# Fitting a nanobody to a charged helical surface

How do you cover a small hydrophobic patch when it is surrounded by charges of both signs? Burying nonpolar side chains is favorable, but charged groups that lose their water along the way need new partners. That is the problem at this mostly helical site on a Prochlorococcus protein annotated as a Gram-negative pili assembly chaperone.

Target sequence: MNKSLTISDSLIGSLCREIEYIRHRYKTVTISLQNSKDKILRERLLNEIISLKQRRLELIDISEQFRSKFQSSISKLFLYELCNRPL

Starting nanobody (VHH): QVQLQESGGGLVQAGGSLRLSCAASGSIDPIYRMGWYRQAPGKQRELVAHSTPAGRTDYADSVKGRFTISRDNAKNTVYLQMNSLKPEDTAVYYCNAEIYPPSGYIYNYWGQGTQVTVSS

Here is the predicted structure of the unmutated complex.
């Protein structure tokens, strides 16, 4: 059984998983959009793309806040890089 | 193409106030930092204030306590309330916006500048 890390490390790990989910989902939605002709489905997919872009920006903001408020750590630098990689 | 439209500059007496606005249009991607730089004659352009979508702010030391940045995310508009103005605040004020596209590269866009002149 893995012991819980500090609350900030556990939170950083959760955010890293979220940005990886966003990246994967963005790719999937973009492909689905290219293949879809149904107007209702296309509108839903476009709205999801908007939401994914906005959430990524929120994660970028959080990663910057962590760097400015707390001393650097490898996990904080890793989160920052993951958020800034292309979707 | 993103365009930034500034307004609110002008001539004001020392101790007075001005409020600058900058509205962004044409962006299909989210805007991260949005705010103001200034450049006085013969000097380097310097940061005045930035705001993020979550309301996180950063100010130059020389304006802290006198200037307040605020942001309307729905309108992609940022405001700079400048109080207790000093002749040293005289400069061209430029709006700046950071665009964060899916590519991950930050693109910076700049307004045309608005003149602020503070007379003694």
């Amino acid at each position: 059984m893995n012991k819980s890390l500090t609350i900030s490390d556990s939170l950083i790990g959760s955010l890293c998983r979220e940005i990886e989910y966003i990246r994967h989902r963005y790719k999937t939605v973009t492909i689905s959009l290219q293949n879809s002709k149904d107007k209702i489905l296309r509108e839903r997919l476009l709205n999801e793309i908007i939401s994914l872009k906005q959430r990524r920006l929120e994660l970028i903001d959080i990663s910057e806040q962590f760097r400015s408020k707390f001393q650097s750590s490898i996990s904080k630098l890793f989160l920052y890089e993951l958020c800034n990689r292309p979707l | 193409q993103v365009q930034l439209q500034e307004s609110g500059g002008g001539l004001v007496q020392a101790g007075g106030s001005l409020r600058l606005s900058c509205a962004a249009s044409g962006s299909i991607d989210p805007i991260y930092r949005m705010g103001w730089y200034r450049q006085a004659p013969g000097k380097q352009r310097e940061l005045v204030a930035h705001s993020t979508p979550a309301g996180r702010t950063d100010y130059a030391d020389s304006v802290k306590g006198r200037f307040t940045i605020s942001r309307d995310n729905a309108k992609n508009t940022v405001y700079l309330q400048m109080n207790s103005l000093k002749p040293e605040d005289t400069a061209v004020y430029y709006c700046n916006a950071e665009i964060y596209p899916p590519s991950g590269y930050i693109y910076n866009y700049w307004g045309q500048g608005t003149q602020v002149t503070v007379s003694s």

All structures and binding effects here are predicted by computer rather than measured at the bench. Numbering runs sequentially along each chain, with no antibody scheme, and "the parent" means the best design so far.

The patch consists of target Leu57 and Ile60, flanked by basic Lys53 and Arg56 and by acidic Asp61 and Glu64. All three binder CDR loops reach the site. Both chains have an Arg56, so watch which one is meant.

## CDR1 and CDR2 along the acidic side

Y32I, compared with the starting design, is predicted to reduce affinity sharply. Binder Tyr32 lies against target Leu57, Ile60 and Asp61 and hydrogen-bonds to Asp61, so it serves both the patch and its polar rim. Isoleucine is shorter and has no hydroxyl, which may explain the loss, although the variant cannot be placed reliably on the target. Tyr32 stays.

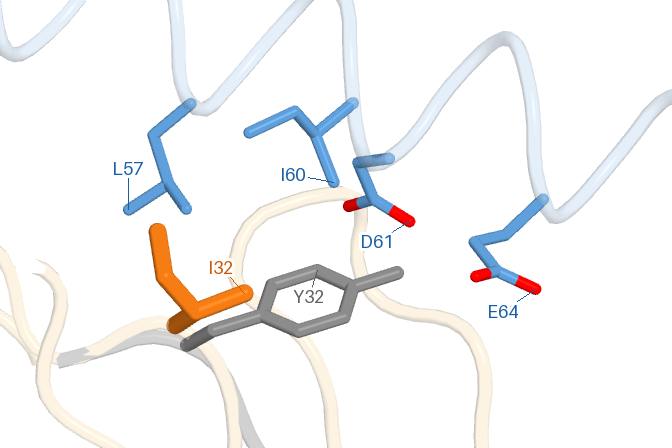
Y32I laid onto the parent's pose, with the old side chain in gray, the new one in orange, and target Leu57, Ile60, Asp61 and Glu64 in blue. Each close-up shows one of several predicted models, with close polar atoms joined by dashes; the text goes by what most predictions agree on, which may be fewer bonds.

If Y32K and T52N go in together, the parent is expected to be the better binder by far. Binder Tyr32 and Thr52 each touch target Asp61 and hydrogen-bond to it. Lysine might seem a natural partner for that acid, but it has no ring to lay over the patch. No dependable complex emerges, and the effects of the two substitutions cannot be separated. Neither is kept.

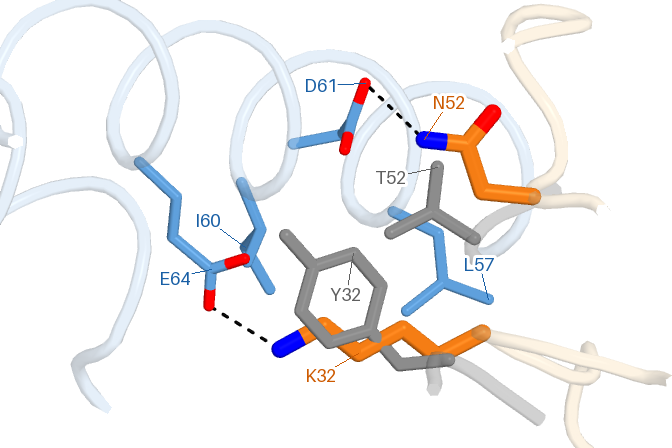
Y32K and T52N beside target Leu57, Ile60, Asp61 and Glu64.

Going by the prediction, R33E likely makes the nanobody a much looser binder than its parent. Binder Arg33 forms a salt bridge with target Glu64, and glutamate would put a negative charge opposite another. Repulsion is a reasonable inference, though there is no trustworthy structure of the variant to check it against. The parent stands.

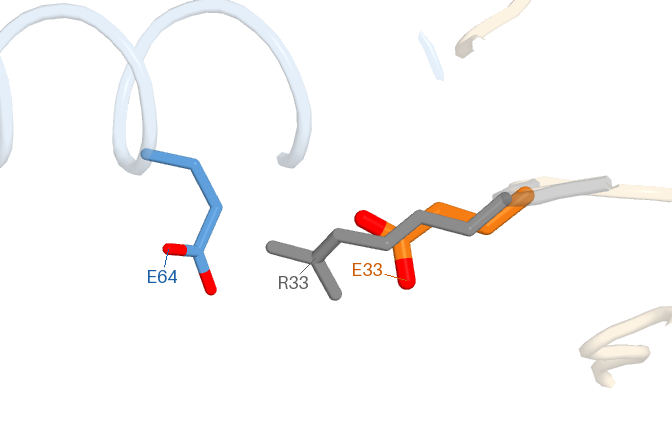
R33E superimposed on the parent's pose, near target Glu64.

R56N in the binder is predicted to lower affinity relative to the parent. This CDR2 arginine pairs with target Asp61 and rests against Gln65. Asparagine is neutral and considerably shorter, so it probably cannot supply the same attraction or reach. The variant's binding geometry is uncertain, and the arginine is retained.

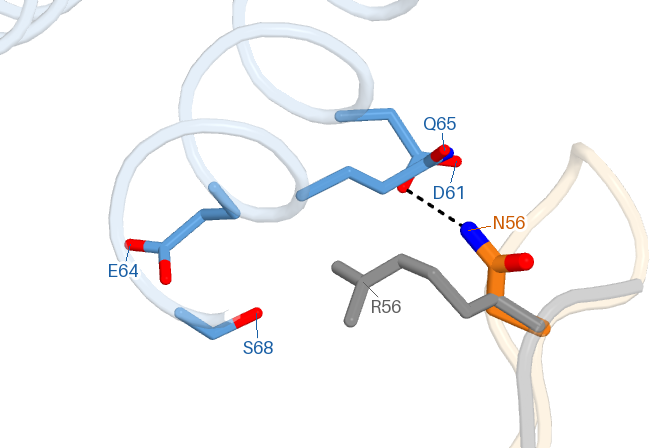
Binder R56N with target Asp61, Glu64, Gln65 and Ser68.

With R33K and A54S in place, the variant is expected to outperform the parent. Binder Ala54 only grazes target Asp61, whereas Ser54 hydrogen-bonds to it. Binder Lys33 gives up the salt bridge to target Glu64 and hardly reaches that residue, but binder Arg56 now pairs with it instead. The new hydroxyl is an appealing explanation, yet neither substitution is tested alone. Both carry forward into the new parent.

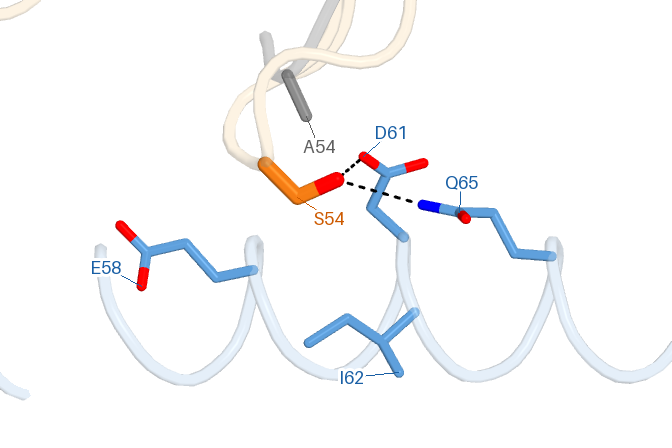
A54S among target Glu58, Asp61, Ile62 and Gln65.

## CDR3 and the target's C-terminal end

Y100S with P102L is modelled as a far looser binder than the parent. Binder Tyr100 covers target Leu57 and Ile60 and hydrogen-bonds to Asn84. Binder Pro102 nestles against target Tyr26, Lys53 and Leu87, with a hydrogen bond between its backbone and that of Leu87. The pair removes an aromatic surface and a backbone constraint at once, and without a credible bound model either could be responsible. Both are dropped.

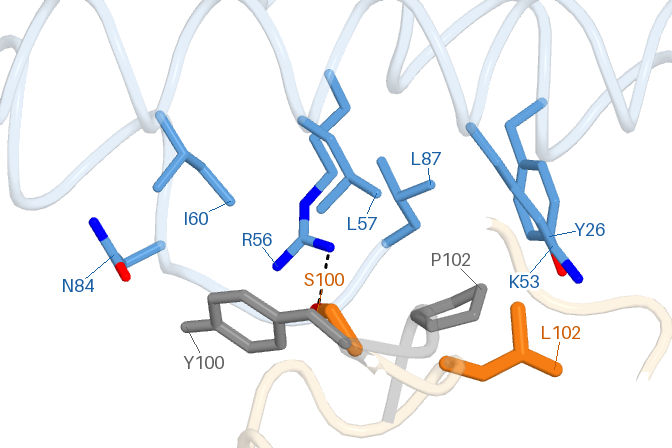
Y100S and P102L with target Tyr26, Lys53, Leu57, Ile60, Asn84 and Leu87.

P102D alone is predicted to cut affinity far below the parent's. Target Lys53 and Arg56 are nearby, which might suggest room for an acid, but the proline sits against Tyr26 and Leu87 as well as the lysine. The variant has no well-defined binding mode. Plausibly the carboxylate is costly to bury and the loop misses proline's rigidity. Pro102 remains.

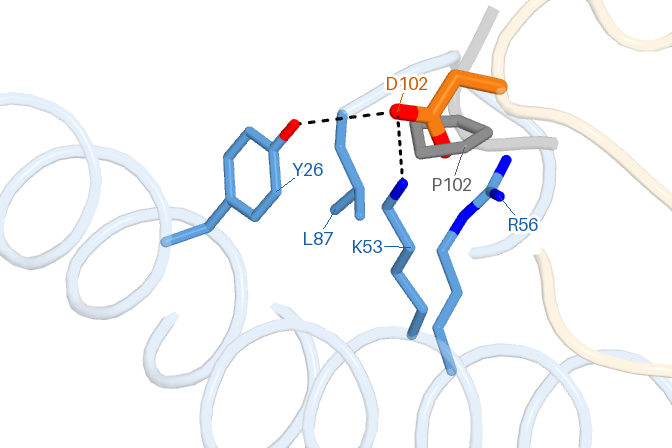
P102D near target Tyr26, Lys53, Arg56 and Leu87.

If Y100R goes ahead, the parent is predicted to be outperformed by a wide margin. Like the tyrosine, binder Arg100 contacts target Ile60 and hydrogen-bonds to Asn84. It gives up packing against Leu57, but adds a salt bridge to target Glu64 and a hydrogen bond from its backbone to target Arg56. Arginine seems to suit this boundary, with a hydrocarbon stem for the patch and a charged tip for the rim. This variant becomes the parent.

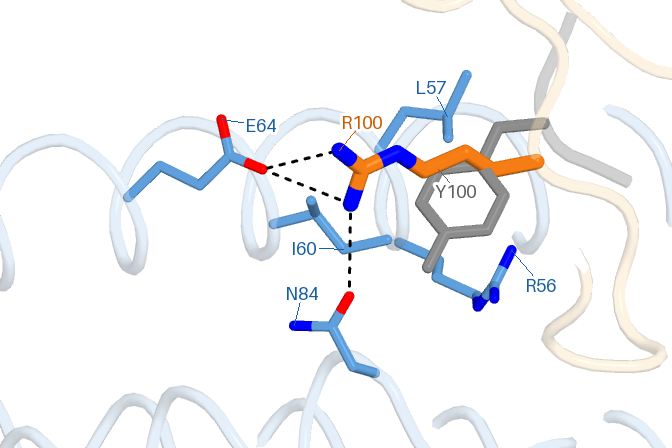
Y100R with target Arg56, Leu57, Ile60, Glu64 and Asn84.

## Around target Leu57

P30A plus Y32I is expected to loosen binding greatly relative to the parent. At this stage binder Pro30 rests on target Lys53, Gln54 and Leu57, while binder Tyr32 spans Leu57, Ile60, Asp61 and Glu64, its hydrogen bond now going to Glu64. The variant finds no convincing placement. Y32I is already damaging alone in the starting design, so this says little about Ala30. Neither substitution is adopted.

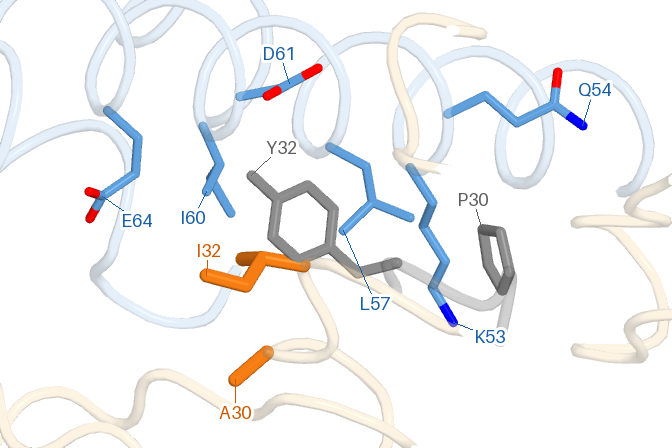
P30A and Y32I along target Lys53, Gln54, Leu57, Ile60, Asp61 and Glu64.

P53I, compared with the parent, is predicted to enhance affinity. Binder Pro53 touches target Leu57 in the starting design but has no consistent contact in the current parent. Ile53 reaches target Gln54, Leu57 and Glu58, probably extending the buried surface onto the carbon portions of those polar side chains. Meanwhile, binder Tyr32 leaves target Glu64 and hydrogen-bonds to Asp61 again, and binder Arg56 loses its bridge to Glu64. Ile53 joins the parent.

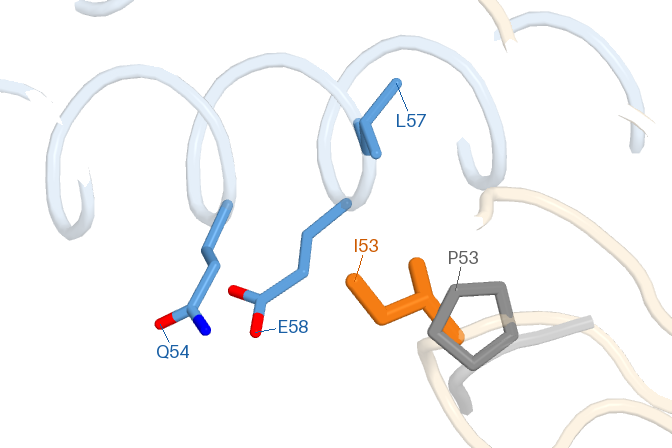
P53I facing target Gln54, Leu57 and Glu58.

## The charged rim and the CDR3 loop

Should binder substitutions R56Y and P102R both go in, the parent is expected to bind much better. Tyr56 still lies against target Asp61 and Gln65 but cannot form the salt bridge. Arg102 loses the proline's contacts and only brushes target Arg56 and Pro86.

Binder Ser54 gains a backbone hydrogen bond to target Asp61, but binder Tyr32 comes off Ile60, and binder Arg100 loses its hydrogen bonds to target Arg56 and Asn84. The disturbance apparently spreads beyond the substituted positions, and the pair is discarded.

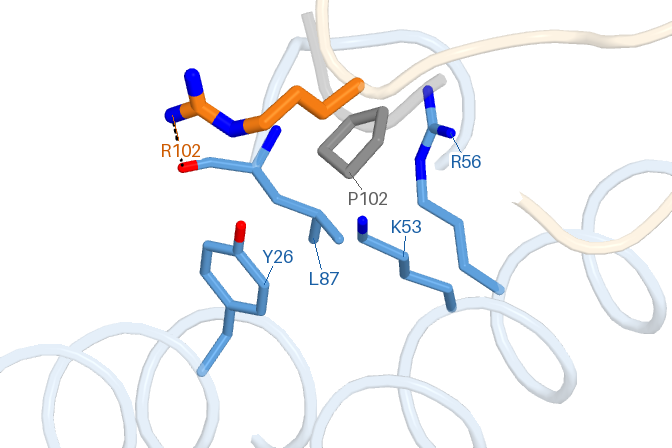
P102R with target Tyr26, Lys53, Arg56 and Leu87.

R100Q is computed to make for a looser binder than the parent. Glutamine is polar, but shorter than arginine and uncharged. The salt bridge to target Glu64 and the hydrogen bonds disappear, leaving glancing contact with target Arg56, Leu57, Ile60 and Asn84. Polarity alone seems insufficient here, so Arg100 is kept.

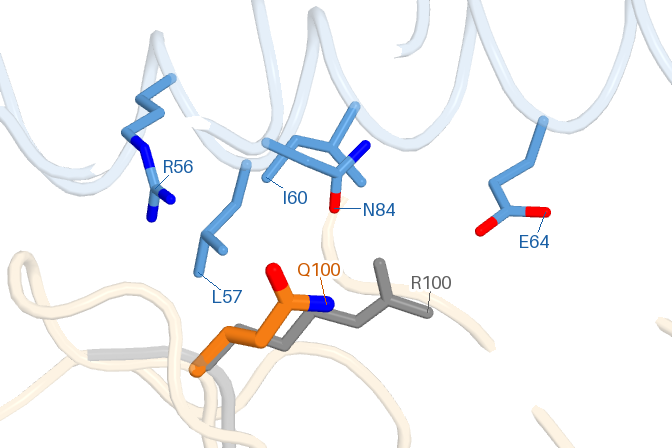
R100Q beside target Arg56, Leu57, Ile60, Glu64 and Asn84.

R100D is predicted to weaken affinity severely against the same parent. Binder Asp100 does form a salt bridge, with target Arg56, but it forfeits the arginine's contacts with Ile60, Glu64 and Asn84, along with the backbone hydrogen bond. An ion pair has to repay the cost of desolvating its charges, and this one presumably leaves too little to cover those losses. The parent is unchanged.

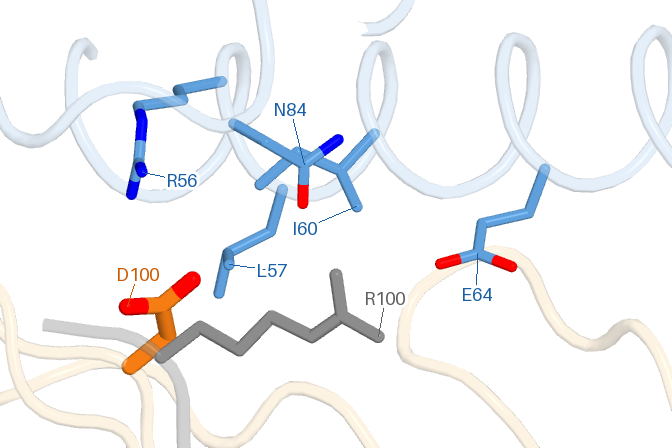
R100D amid target Arg56, Leu57, Ile60, Glu64 and Asn84.

If R100Y and P102M are combined, the parent is modelled as by far the stronger binder. The restored Tyr100 touches target Leu57 and hydrogen-bonds to target Arg56, without recovering its original hold on Ile60 and Asn84. Met102 leaves the proline's niche and only skims target Glu64, Tyr80 and Asn84. Binder Pro101 also loses its backbone hydrogen bond to target Arg56, suggesting that the loop has shifted. Neither change carries forward.

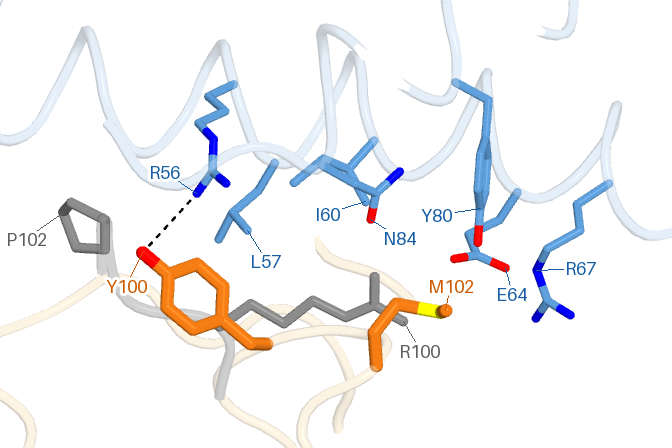
R100Y and P102M with target Arg56, Leu57, Ile60, Glu64, Tyr80 and Asn84.

## Loop backbones against the helix

P30M together with P101V is predicted to give a looser binder than the parent. Binder Met30 keeps the proline's contacts with target Lys53, Gln54 and Leu57 and adds Ile50, while Val101 retains the backbone hydrogen bond to target Arg56. However, binder Ile53 loses target Gln54, and Arg100 loses its own backbone bond to target Arg56. Extra local contact may come at the expense of the neighbors' fit. Both prolines stay.

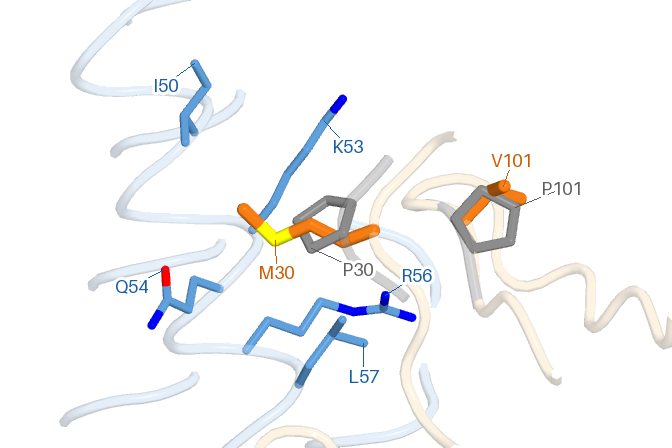
P30M and P101V near target Ile50, Lys53, Gln54, Arg56 and Leu57.

S54V with P101L is predicted to reduce affinity compared with the parent. Binder Val54 sits against target Glu58 and Asp61 but lacks serine's hydrogen bond to Asp61, so it offers those acids only nonpolar surface. Leu101 preserves the backbone bond to target Arg56. The missing hydroxyl, a more flexible CDR3, or both could account for the result, and the variant is set aside.

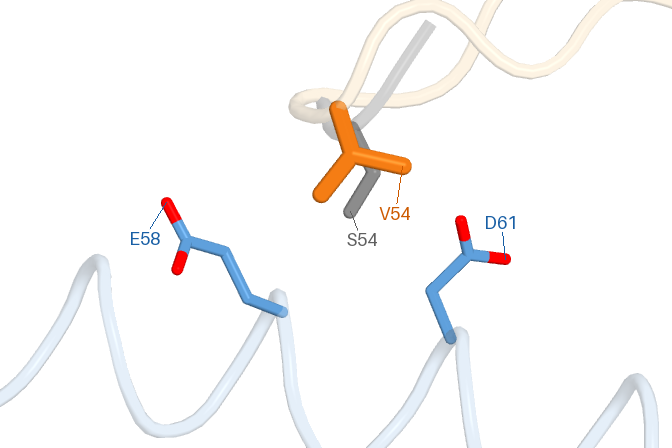
S54V next to target Glu58 and Asp61.

With I31V and P101G introduced, the parent is expected to remain the better binder. Binder residue 31 scarcely reaches target Leu57 in either form, and Gly101 maintains the backbone bond to target Arg56. Binder Arg100 gains contact with Leu57 but loses its backbone bond to target Arg56. All the Pro101 replacements are consistent with a role for proline in shaping the loop, although each comes with a second substitution. Ile31 and Pro101 are retained.

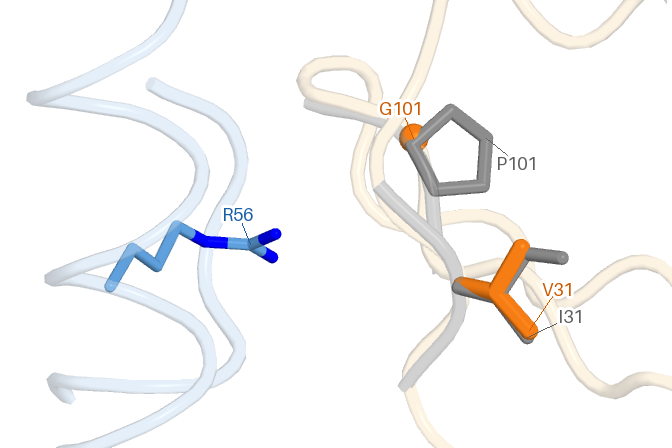
I31V and P101G, shown with target Arg56.

## The central patch and the Leu87 corner

Y32Q is expected to leave the nanobody a looser binder than the parent. Binder Gln32 touches target Leu57 and hydrogen-bonds to its backbone, but loses the tyrosine's contacts with Ile60 and Asp61. A new salt bridge between binder Lys33 and target Glu64 apparently does not make up the difference. As with isoleucine and lysine, the missing feature seems to be a broad ring with a polar tip. The parent keeps its tyrosine.

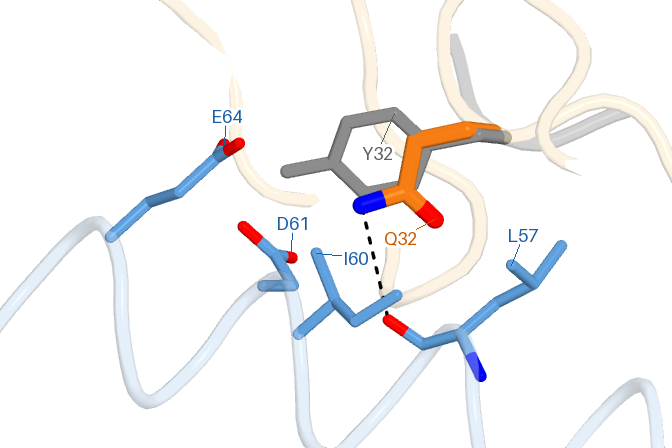
Y32Q opposite target Leu57, Ile60, Asp61 and Glu64.

P102L with S103Y is predicted to bring affinity far below the parent's. Binder Leu102 still contacts target Tyr26, Lys53 and Leu87, but its backbone bond to Leu87 is gone, as is the one from binder Pro101 to target Arg56. Binder Tyr103, like the serine, only grazes target Pro86. Filling the niche appears insufficient without the matching backbone geometry, though S103Y may share responsibility. Both are left out.

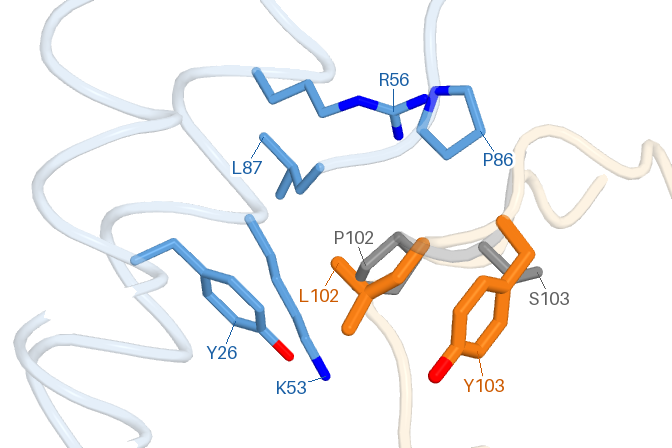
P102L and S103Y with target Tyr26, Lys53, Arg56, Pro86 and Leu87.

## The whole interface

The best design overall carries R33K, P53I, A54S and Y100R. It is predicted to bind far better than the starting nanobody, and its interface is modelled with confidence.

Final sequence: QVQLQESGGGLVQAGGSLRLSCAASGSIDPIYKMGWYRQAPGKQRELVAHSTISGRTDYADSVKGRFTISRDNAKNTVYLQMNSLKPEDTAVYYCNAEIRPPSGYIYNYWGQGTQVTVSS

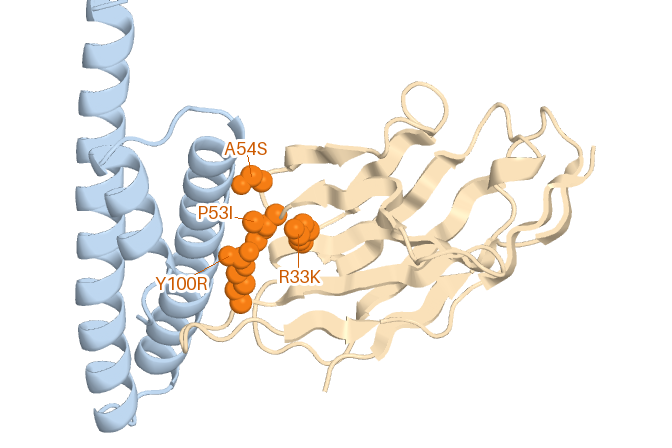
The final complex, with the target in pale blue, the binder in pale orange, and side chains that differ from the start as orange spheres.

At the center of this site, the predictions favor side chains that combine a nonpolar body with a polar end. Binder Tyr32 covers target Leu57 and Ile60 while bonding to Asp61. Binder Arg100, the largest predicted gain, crosses Ile60 and engages Glu64 and Asn84. At the edge, hydrophobic Ile53 in the binder extends the packing around target Leu57.

Around target Asp61, they favor hydrogen-bond donors and positive charge, supplied by binder Thr52, Ser54 and Arg56, though only the arginine is tested alone. In CDR3 they favor proline at 102 and, less certainly, at 101, probably to position the backbone for bonding to target Leu87 and Arg56. Binder Asp29 pairs with target Lys53 and binder Pro30 packs alongside, but no variant isolates either one's contribution.

The predictions argue against acids at binder positions 33, 100 and 102, against losing the ring at 32 or the arginines at 56 and 100, and against replacing Pro102. A new contact is best weighed against what it displaces, since several variants gain one and are still predicted to bind more weakly.